# A minibinder interface on a peptidylprolyl isomerase

The target was a eukaryotic peptidylprolyl isomerase, a type of enzyme that interconverts cis and trans peptide bonds preceding proline. The site was a pocket lined with aromatic residues, together with the surrounding loops and the C-terminal tail.

Target sequence: MSAFDTRELCRESENESYGVEQNFPVTVHATGLVRDTKTKFWSTKDPGQEPFTYTAGGGVIKGWDYGARGMRRGEIRGLRIPAGEGYGPRGFPSWGIPPDADLLFEIEVLDIKRNGLPI

Starting 94-residue minibinder: SLKNRVHAEFERVGAEMQRAVDEPGVVYKTSNEALSVLFRLVLNNLGISLDELAKAIKAVAEDPTKSGGTRYKFKSKYTAFMDFKEEEERKARQ

Here is the predicted structure of the unmutated complex.
Amino acid sequence: MSAFDTRELCRESENESYGVEQNFPVTVHATGLVRDTKTKFWSTKDPGQEPFTYTAGGGVIKGWDYGARGMRRGEIRGLRIPAGEGYGPRGFPSWGIPPDADLLFEIEVLDIKRNGLPI
Amino acid sequence: SLKNRVHAEFERVGAEMQRAVDEPGVVYKTSNEALSVLFRLVLNNLGISLDELAKAIKAVAEDPTKSGGTRYKFKSKYTAFMDFKEEEERKARQ
């Protein structure tokens, strides 16, 4: 036991339940709304869309990354993301997200893997 | 188009970087470190300027023919790239 590192201690059997953590690839269904208008700007459940995969620690807005930590496979969570953890004062107008918009996300975790790169 | 070339190159280089991380001993310490490597590789491989890459990333994020997931990922890439670009331009002035 003295010759292994912390990464080996964190390697669990694929059958063991664990939550979303830093550097874990996560596959979700997600629906995003602008909070004030309830306007949907994206859903993986819309026709022609598919489940979305990212690696925890980056690649998504801060409010999503923070709010999804600890979610387990099959869990559904509603996130209220303040603008400062979203798109801030710039917004993203081409996607229908105005300046200083709070966002709502409903996220369902479909799968969690280990050992990813959050790019 | 430059937009489509940039999109494809991000996908190609990202996959190669992920395969390298799967090998024992290959670690990036932060997301910013990994993104910096990705950006440098894409710029070098395509031979384009910082401004051209910024425009192309934004164009992918705004392209209605791309999936919502792709557009969402490229919104995040744009934010990270603008920080990277500012730093590279600051270095060039010194």
């Amino acid at each position: 036991m003295s010759a292994f590192d912390t990464r080996e201690l964190c390697r669990e059997s694929e059958n063991e339940s664990y939550g979303v953590e830093q550097n874990f690839p996560v596959t979700v269904h997600a629906t995003g709304l602008v909070r004030d208008t309830k306007t949907k700007f994206w859903s993986t459940k819309d026709p022609g869309q598919e489940p979305f995969t990212y690696t925890a620690g980056g690649g998504v807005i801060k409010g999503w990354d923070y709010g999804a930590r600890g979610m387990r496979r099959g869990e559904i969570r509603g996130l209220r993301i303040p603008a400062g953890e979203g798109y801030g004062p710039r917004g993203f107008p081409s996607w229908g997200i105005p300046p200083d918009a709070d966002l709502l996300f409903e996220i369902e975790v479909l799968d969690i893997k280990r050992n990813g790169l959050p790019i | 188009s430059l937009k489509n070339r940039v999109h494809a190159e991000f996908e190609r280089v990202g996959a190669e970087m992920q395969r390298a991380v799967d090998e024992p001993g290959v670690v990036y310490k932060t997301s910013n470190e990994a993104l910096s490597v990705l950006f440098r590789l894409v710029l070098n491989n395509l031979g384009i300027s910082l401004d051209e890459l910024a425009k192309a990333i934004k164009a992918v994020a705004e392209d209605p023919t791309k999936s919502g997931g792709t557009r969402y990922k490229f919104k995040s890439k744009y934010t990270a790239f603008m920080d990277f670009k500012e730093e590279e331009e600051r270095k060039a002035r010194q």

At the start, binder helix 4 lay across the pocket, while helices 1 and 2 met the target's tail around L117 and I119. All structures and outcomes were computed rather than measured, with each effect judged by comparing predicted interfaces. Each candidate was made from and compared with the parent sequence, the best design up to that point, and its mutations were kept only if it ranked better.

## The pocket and the target's tail

The first candidate combined G14W, E62S and Y72V, and it ranked far worse. In the parent, Y72 on helix 4 sat among target W42, F52, V60, W64 and W95, E62 on helix 3 hydrogen-bonded to target S94, and G14 on helix 1 grazed target I119. The mutant could not be placed reliably. Valine probably left the pocket underfilled, although either other mutation could have contributed.

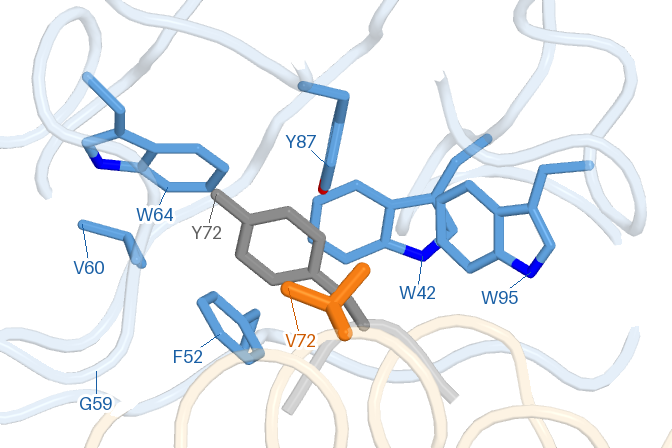
Y72V is shown with the old side chain in gray, the new one in orange, and target residues including W42, F52 and W64 in blue. These views use one predicted model apiece and draw its polar contacts as dashes; the discussion ignores those that don't recur across predictions.

M17I, in helix 1, was expected to reduce affinity. The methionine had rested against target L117, and with isoleucine no dependable binding mode emerged. A β-branched residue may have suited this helix poorly, but the contacts did not establish a cause.

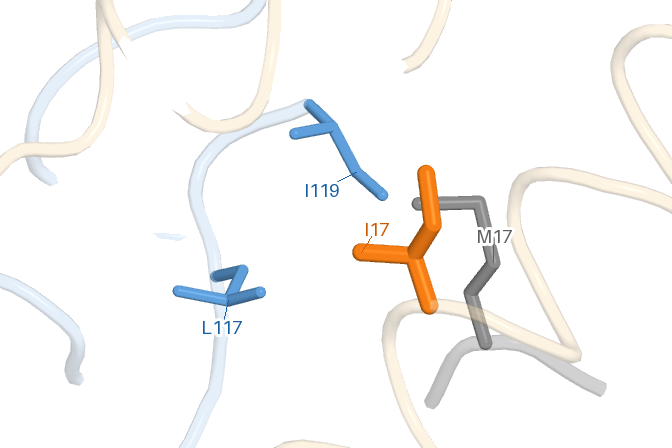
M17I is shown beside target L117 and I119.

## Helix 4 and the pocket rim

Pairing S67Y with G68N left the ranking essentially unchanged. At the start of helix 4, N68 kept the glycine's backbone hydrogen bond to target Q49, added a side-chain bond to it and touched target W42. Y67, in the preceding loop, only brushed the rim. The new polar contact may have merely repaid the cost of displacing water.

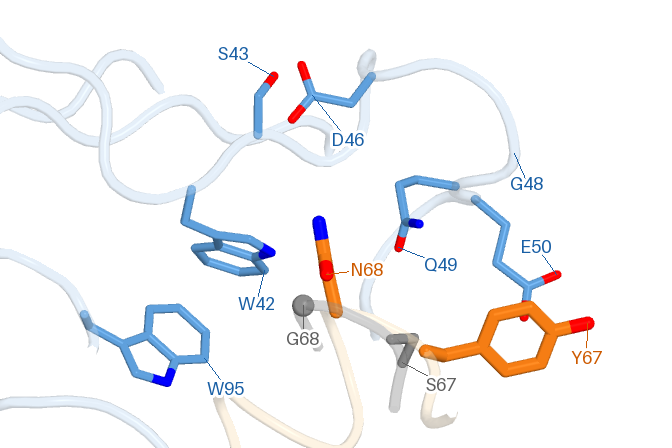
G68N and S67Y are shown near target W42, G48, Q49 and E50.

G69L with K75D, both in helix 4, was expected to reduce affinity sharply. G69 had lain close to target W42, Q49 and F52, and K75 against target Y87, F92 and W95. No convincing complex was predicted for the mutant. Leucine could have crowded the rim, and a short carboxylate would be poorly solvated among aromatic rings, but the two effects could not be separated.

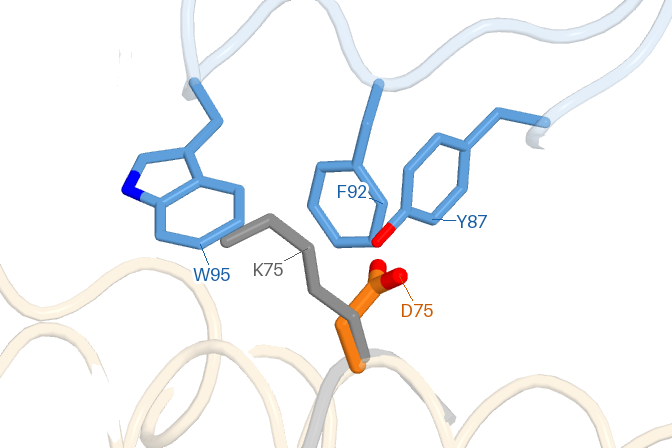
K75D is shown near target Y87, F92 and W95, with the variant laid onto the earlier pose.

K75M alone ranked far better and became the parent sequence. Methionine met the same target Y87, F92 and W95 as lysine had, so the likely benefit was removing a charge from a hydrophobic patch. Nearby, binder A61 gained contacts with target F92 and W95. Binder Y72 reached target F105, giving up its contact with W95 and its hydrogen bond to the target I61 backbone.

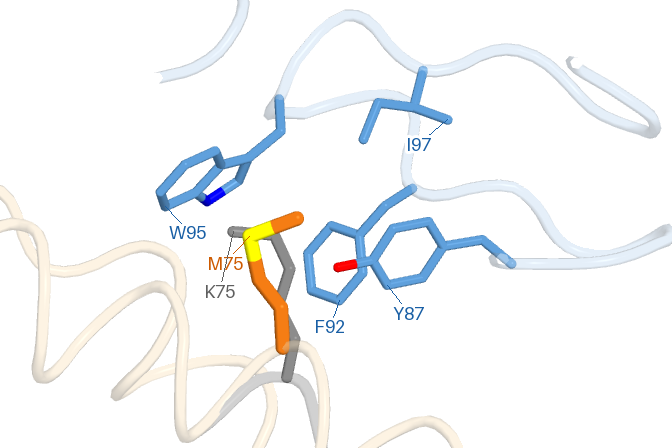
K75M is shown with target Y87, F92, W95 and I97.

K73L made no appreciable difference to predicted affinity. Leucine preserved this helix 4 position's contact with target F52 but lost the hydrogen bond to the target T53 backbone, suggesting that the bond contributed little.

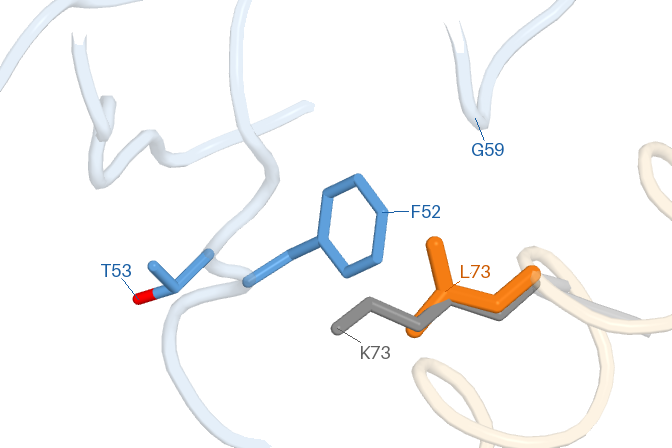
K73L is shown beside target F52, T53 and G59.

A candidate carrying Y72W and M75V ranked worse. Tryptophan extended to target F41, Y87 and W95, and valine kept the methionine's aromatic neighbors, yet binder S31 and K77 lost their hydrogen bonds to the target's tail. The larger ring may have displaced the binder, or valine may have sat badly in the helix.

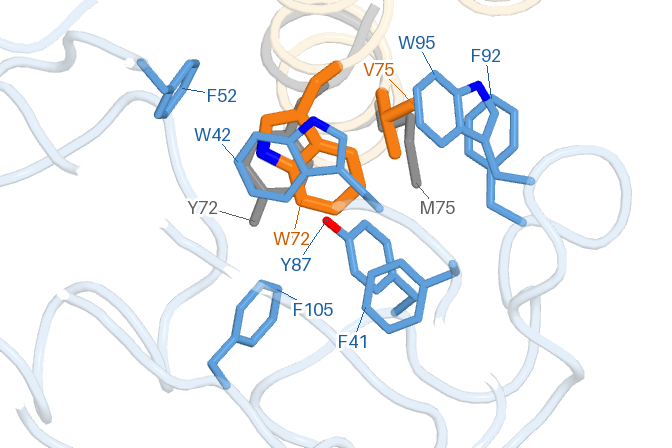
Y72W and M75V are shown among target W42, F52, Y87, F92 and W95.

## The flanks and the central cavity

Together, Q18S and D83Y were expected to reduce affinity. On helix 1, serine lost the glutamine's hydrogen bond to the target L117 backbone. On helix 4, tyrosine gave up a salt bridge with target R90 and found no lasting partner. Either loss could have accounted for the result.

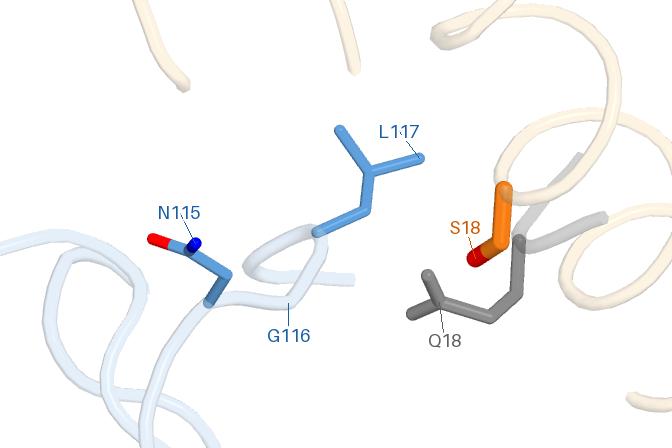
Q18S is shown near target N115, G116 and L117.

With Y72K, the design ranked far worse. Tyrosine had filled the cavity formed by target W42, F52, V60, W64 and F105, whereas the lysine variant had no reliable placement. Exchanging a ring for a charged, flexible chain presumably sacrificed packing and imposed a heavy desolvation cost.

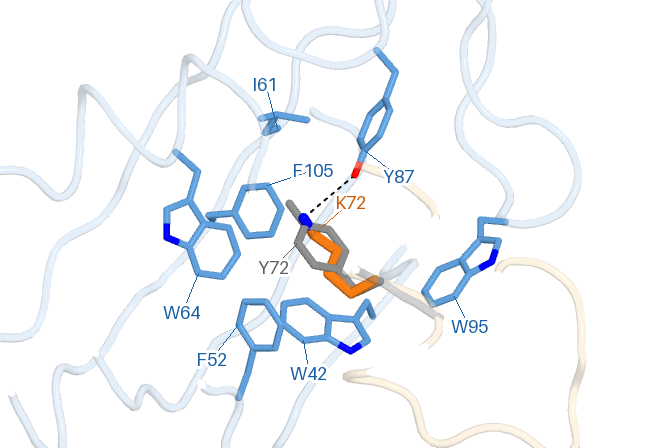
Y72K is shown with target W42, F52, W64 and F105.

M17R ranked level with the parent. Arginine made no persistent target contact, and binder Q18, V21 and S31 also lost interactions with the tail, while binder S76 and T79 gained contacts with target I61 and Y87, respectively. The methionine's contact with target L117 thus appeared dispensable, making its loss an unlikely explanation for M17I.

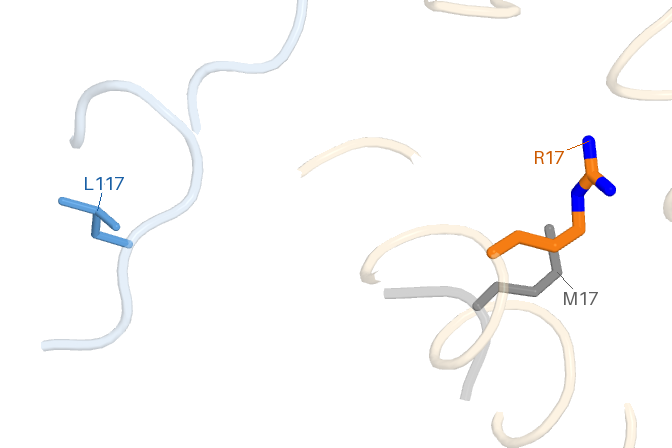
M17R is shown with target L117.

## Helix 2 and its neighboring surface

S31R and A34T, both in helix 2, were expected to enhance affinity and were carried forward. Serine had bonded to the backbone of target G57 and P118. Arginine instead lay along target G57, G58, K62 and Y66, bonded to the V60 backbone and formed a salt bridge with target D65. Where alanine had skimmed the tail, threonine hydrogen-bonded to target Q22. The whole binder shifted, with helix 1 leaving target L117 and new bonds forming to target Q22, N23 and T55. This polar network probably explained the gain, though neither mutation was tested alone.

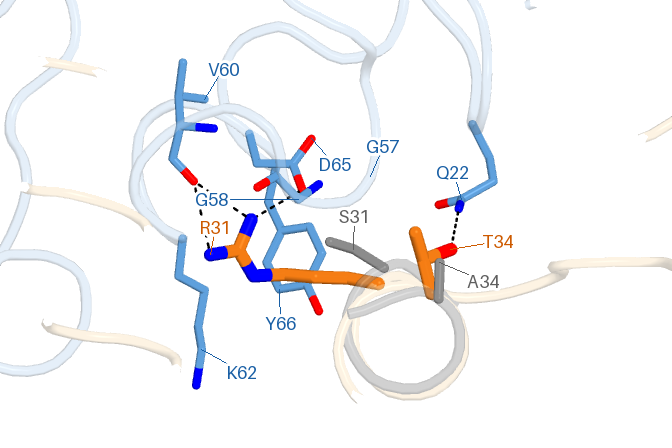
S31R and A34T are shown with target Q22, V60, D65 and Y66, with the old binder laid onto the new pose.

## The start of helix 4

The combination of K29Y and G68Y ranked far worse. Both positions had made only glancing contact. Now Y29, in the loop before helix 2, bonded through its backbone to target Q22, and Y68 pressed against target W42, Q49 and W95. However, binder Q18, Y28 and T30 lost their bonds to target T55, N23 and Q22, and helix 1 returned to the tail. Added bulk may have disfavored the shifted pose.

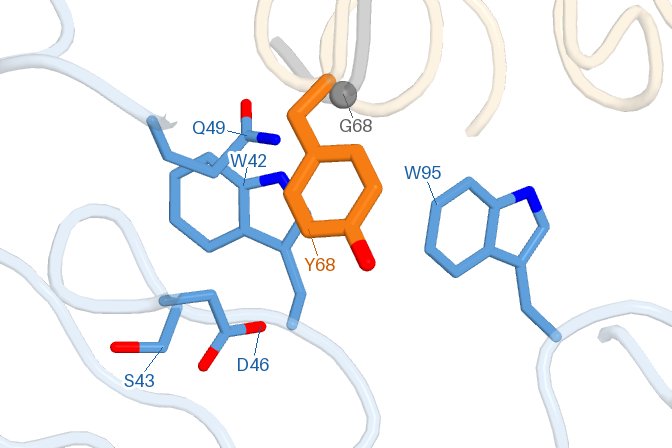
G68Y is shown near target W42, Q49 and W95.

G69N was expected to reduce affinity. Unlike the lightly touching glycine, asparagine bonded to the backbone of target E50 and P51 and leaned on target F52. Again, binder Q18, Y28 and T30 lost their hydrogen bonds, suggesting that a side chain here could be accommodated only at a cost elsewhere.

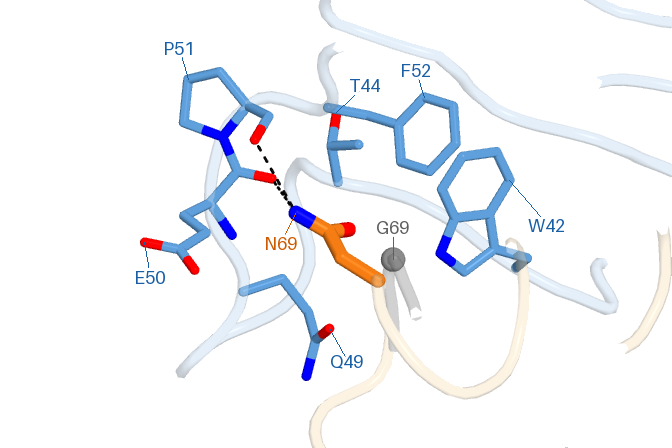
G69N is shown beside target Q49, E50, P51 and F52.

## The pocket floor and the polar flank

P24K, N32E and Y72F together ranked far better, giving a new parent sequence. Phenylalanine retained contact with target W42, F52, W64 and F105, though not V60, and shed a hydroxyl that had no evident bonding partner. On helix 2, E32 hydrogen-bonded to target Y66, where asparagine had made no stable contact. Position 24 on helix 1 stayed out of the interface. Both the less polar ring and the new bond were plausible contributors, but no mutation was isolated.

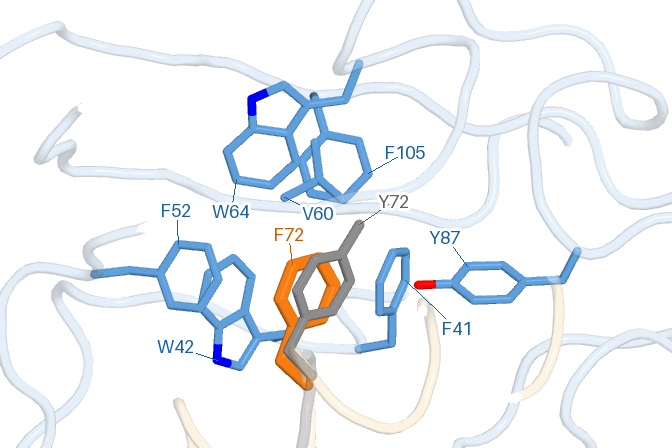
Y72F is shown among target W42, F52, W64 and F105.

A large reduction in affinity was expected from T34A with P64K. Alanine lost the hydrogen bond to target Q22, and binder Q18 abandoned target N23, P25 and T55 for the tail. This suggested that T34 helped hold the shifted pose. Binder position 64 had no lasting target contact before or after, although removing its proline could have loosened the loop.

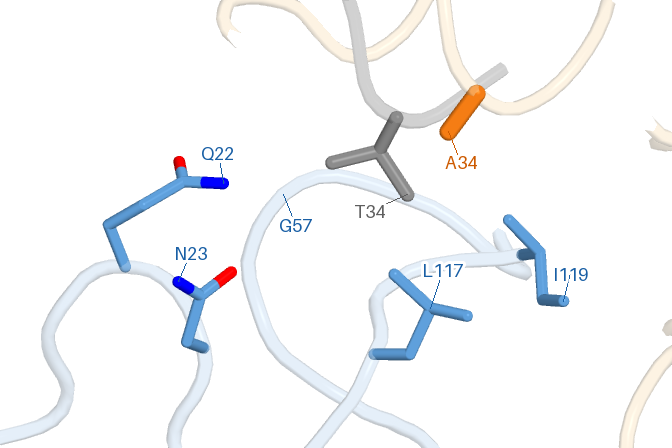
T34A is shown with target Q22, N23, L117 and I119.

The candidate with K29Y, L35S and E62Y ranked worse. Y29 only grazed target Q22, as lysine had. S35 on helix 2 lost the leucine's contact with target G58, and Y62 stayed against target F92 and S94 without the glutamate's hydrogen bond. The bond between binder E32 and target Y66 also disappeared, so several losses may have added up.

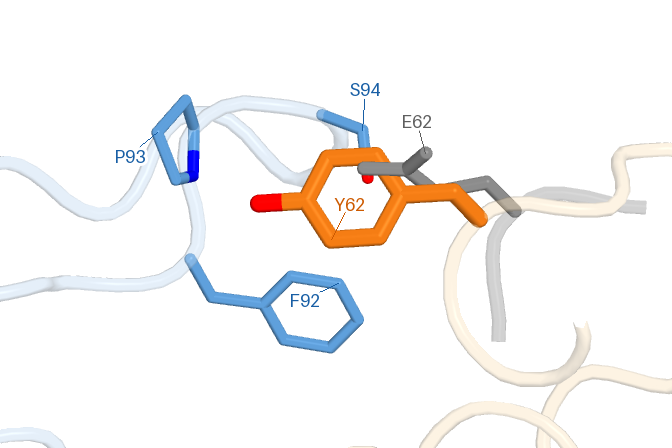
E62Y is shown near target F92, P93 and S94.

## The aromatic lining

F72D was expected to reduce affinity greatly. Phenylalanine had nestled among target W42, F52, W64 and F105, and the aspartate variant yielded no trustworthy complex. As with lysine, the likely problem was a charge in an underfilled hydrophobic cavity.

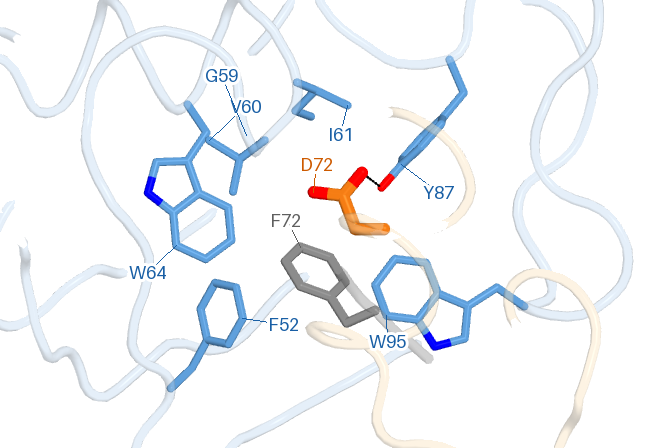
F72D is shown with target F52, V60, W64 and Y87.

K66L with M75A ranked about the same as the parent and was not kept. Binder loop position 66 engaged the target in neither form. Alanine still touched target Y87 and F92 but lost W95, while binder F72 picked up target V60 and W95. This tolerance suggested that the benefit of K75M came more from removing lysine than from methionine's length.

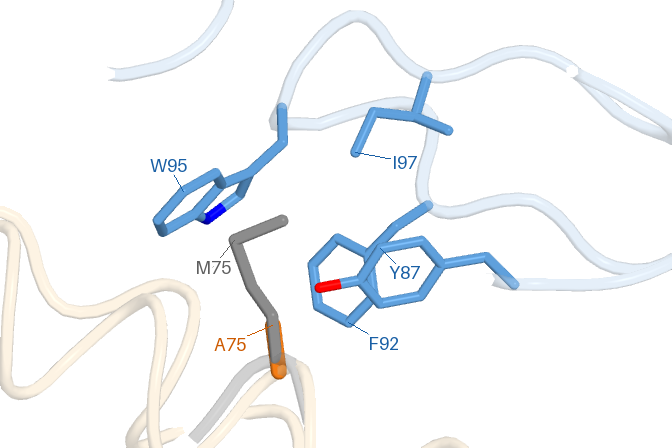
M75A is shown beside target Y87, F92, W95 and I97.

## The whole interface

The best design carried P24K, S31R, N32E, A34T, Y72F and K75M. It ranked far better than the start, and its interface was predicted with confidence.

Final sequence: SLKNRVHAEFERVGAEMQRAVDEKGVVYKTREETLSVLFRLVLNNLGISLDELAKAIKAVAEDPTKSGGTRFKFMSKYTAFMDFKEEEERKARQ

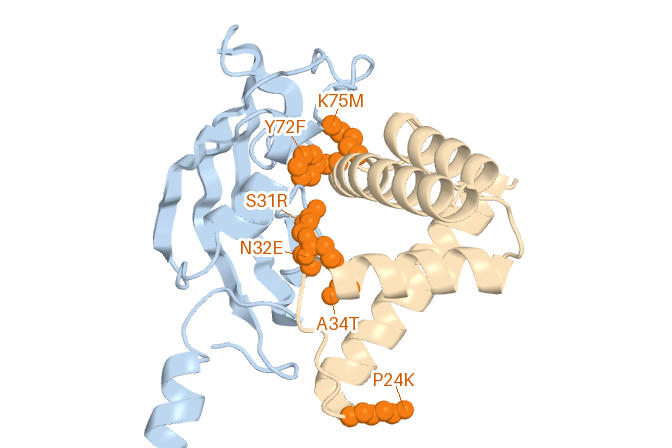
The whole final complex is shown with the target in pale blue, the binder in pale orange, and side chains that differ from the start as orange spheres.

Above all, the predictions favored an aromatic ring at binder position 72, in the pocket formed by target W42, F52, W64 and F105. Phenylalanine filled it in the best design, and either charge ranked far worse. At position 75, against target Y87, F92 and W95, they favored a nonpolar side chain, with methionine well ahead of lysine and alanine apparently tolerated.

On helix 2, the favored designs offered polar partners: R31 for target D65, E32 for target Y66 and T34 for target Q22, each assessed only alongside other mutations. Binder Q18, L35, E62 and D83 supplied flanking contacts, and combinations that replaced them ranked worse, whereas position 73 accepted leucine.

The predictions argued for keeping glycine at binder position 69, and for avoiding isoleucine at 17 and, less certainly, a bulky ring at 68. Extra local contacts were not favored when they came at the expense of the hydrogen bonds to target Q22, N23 and T55.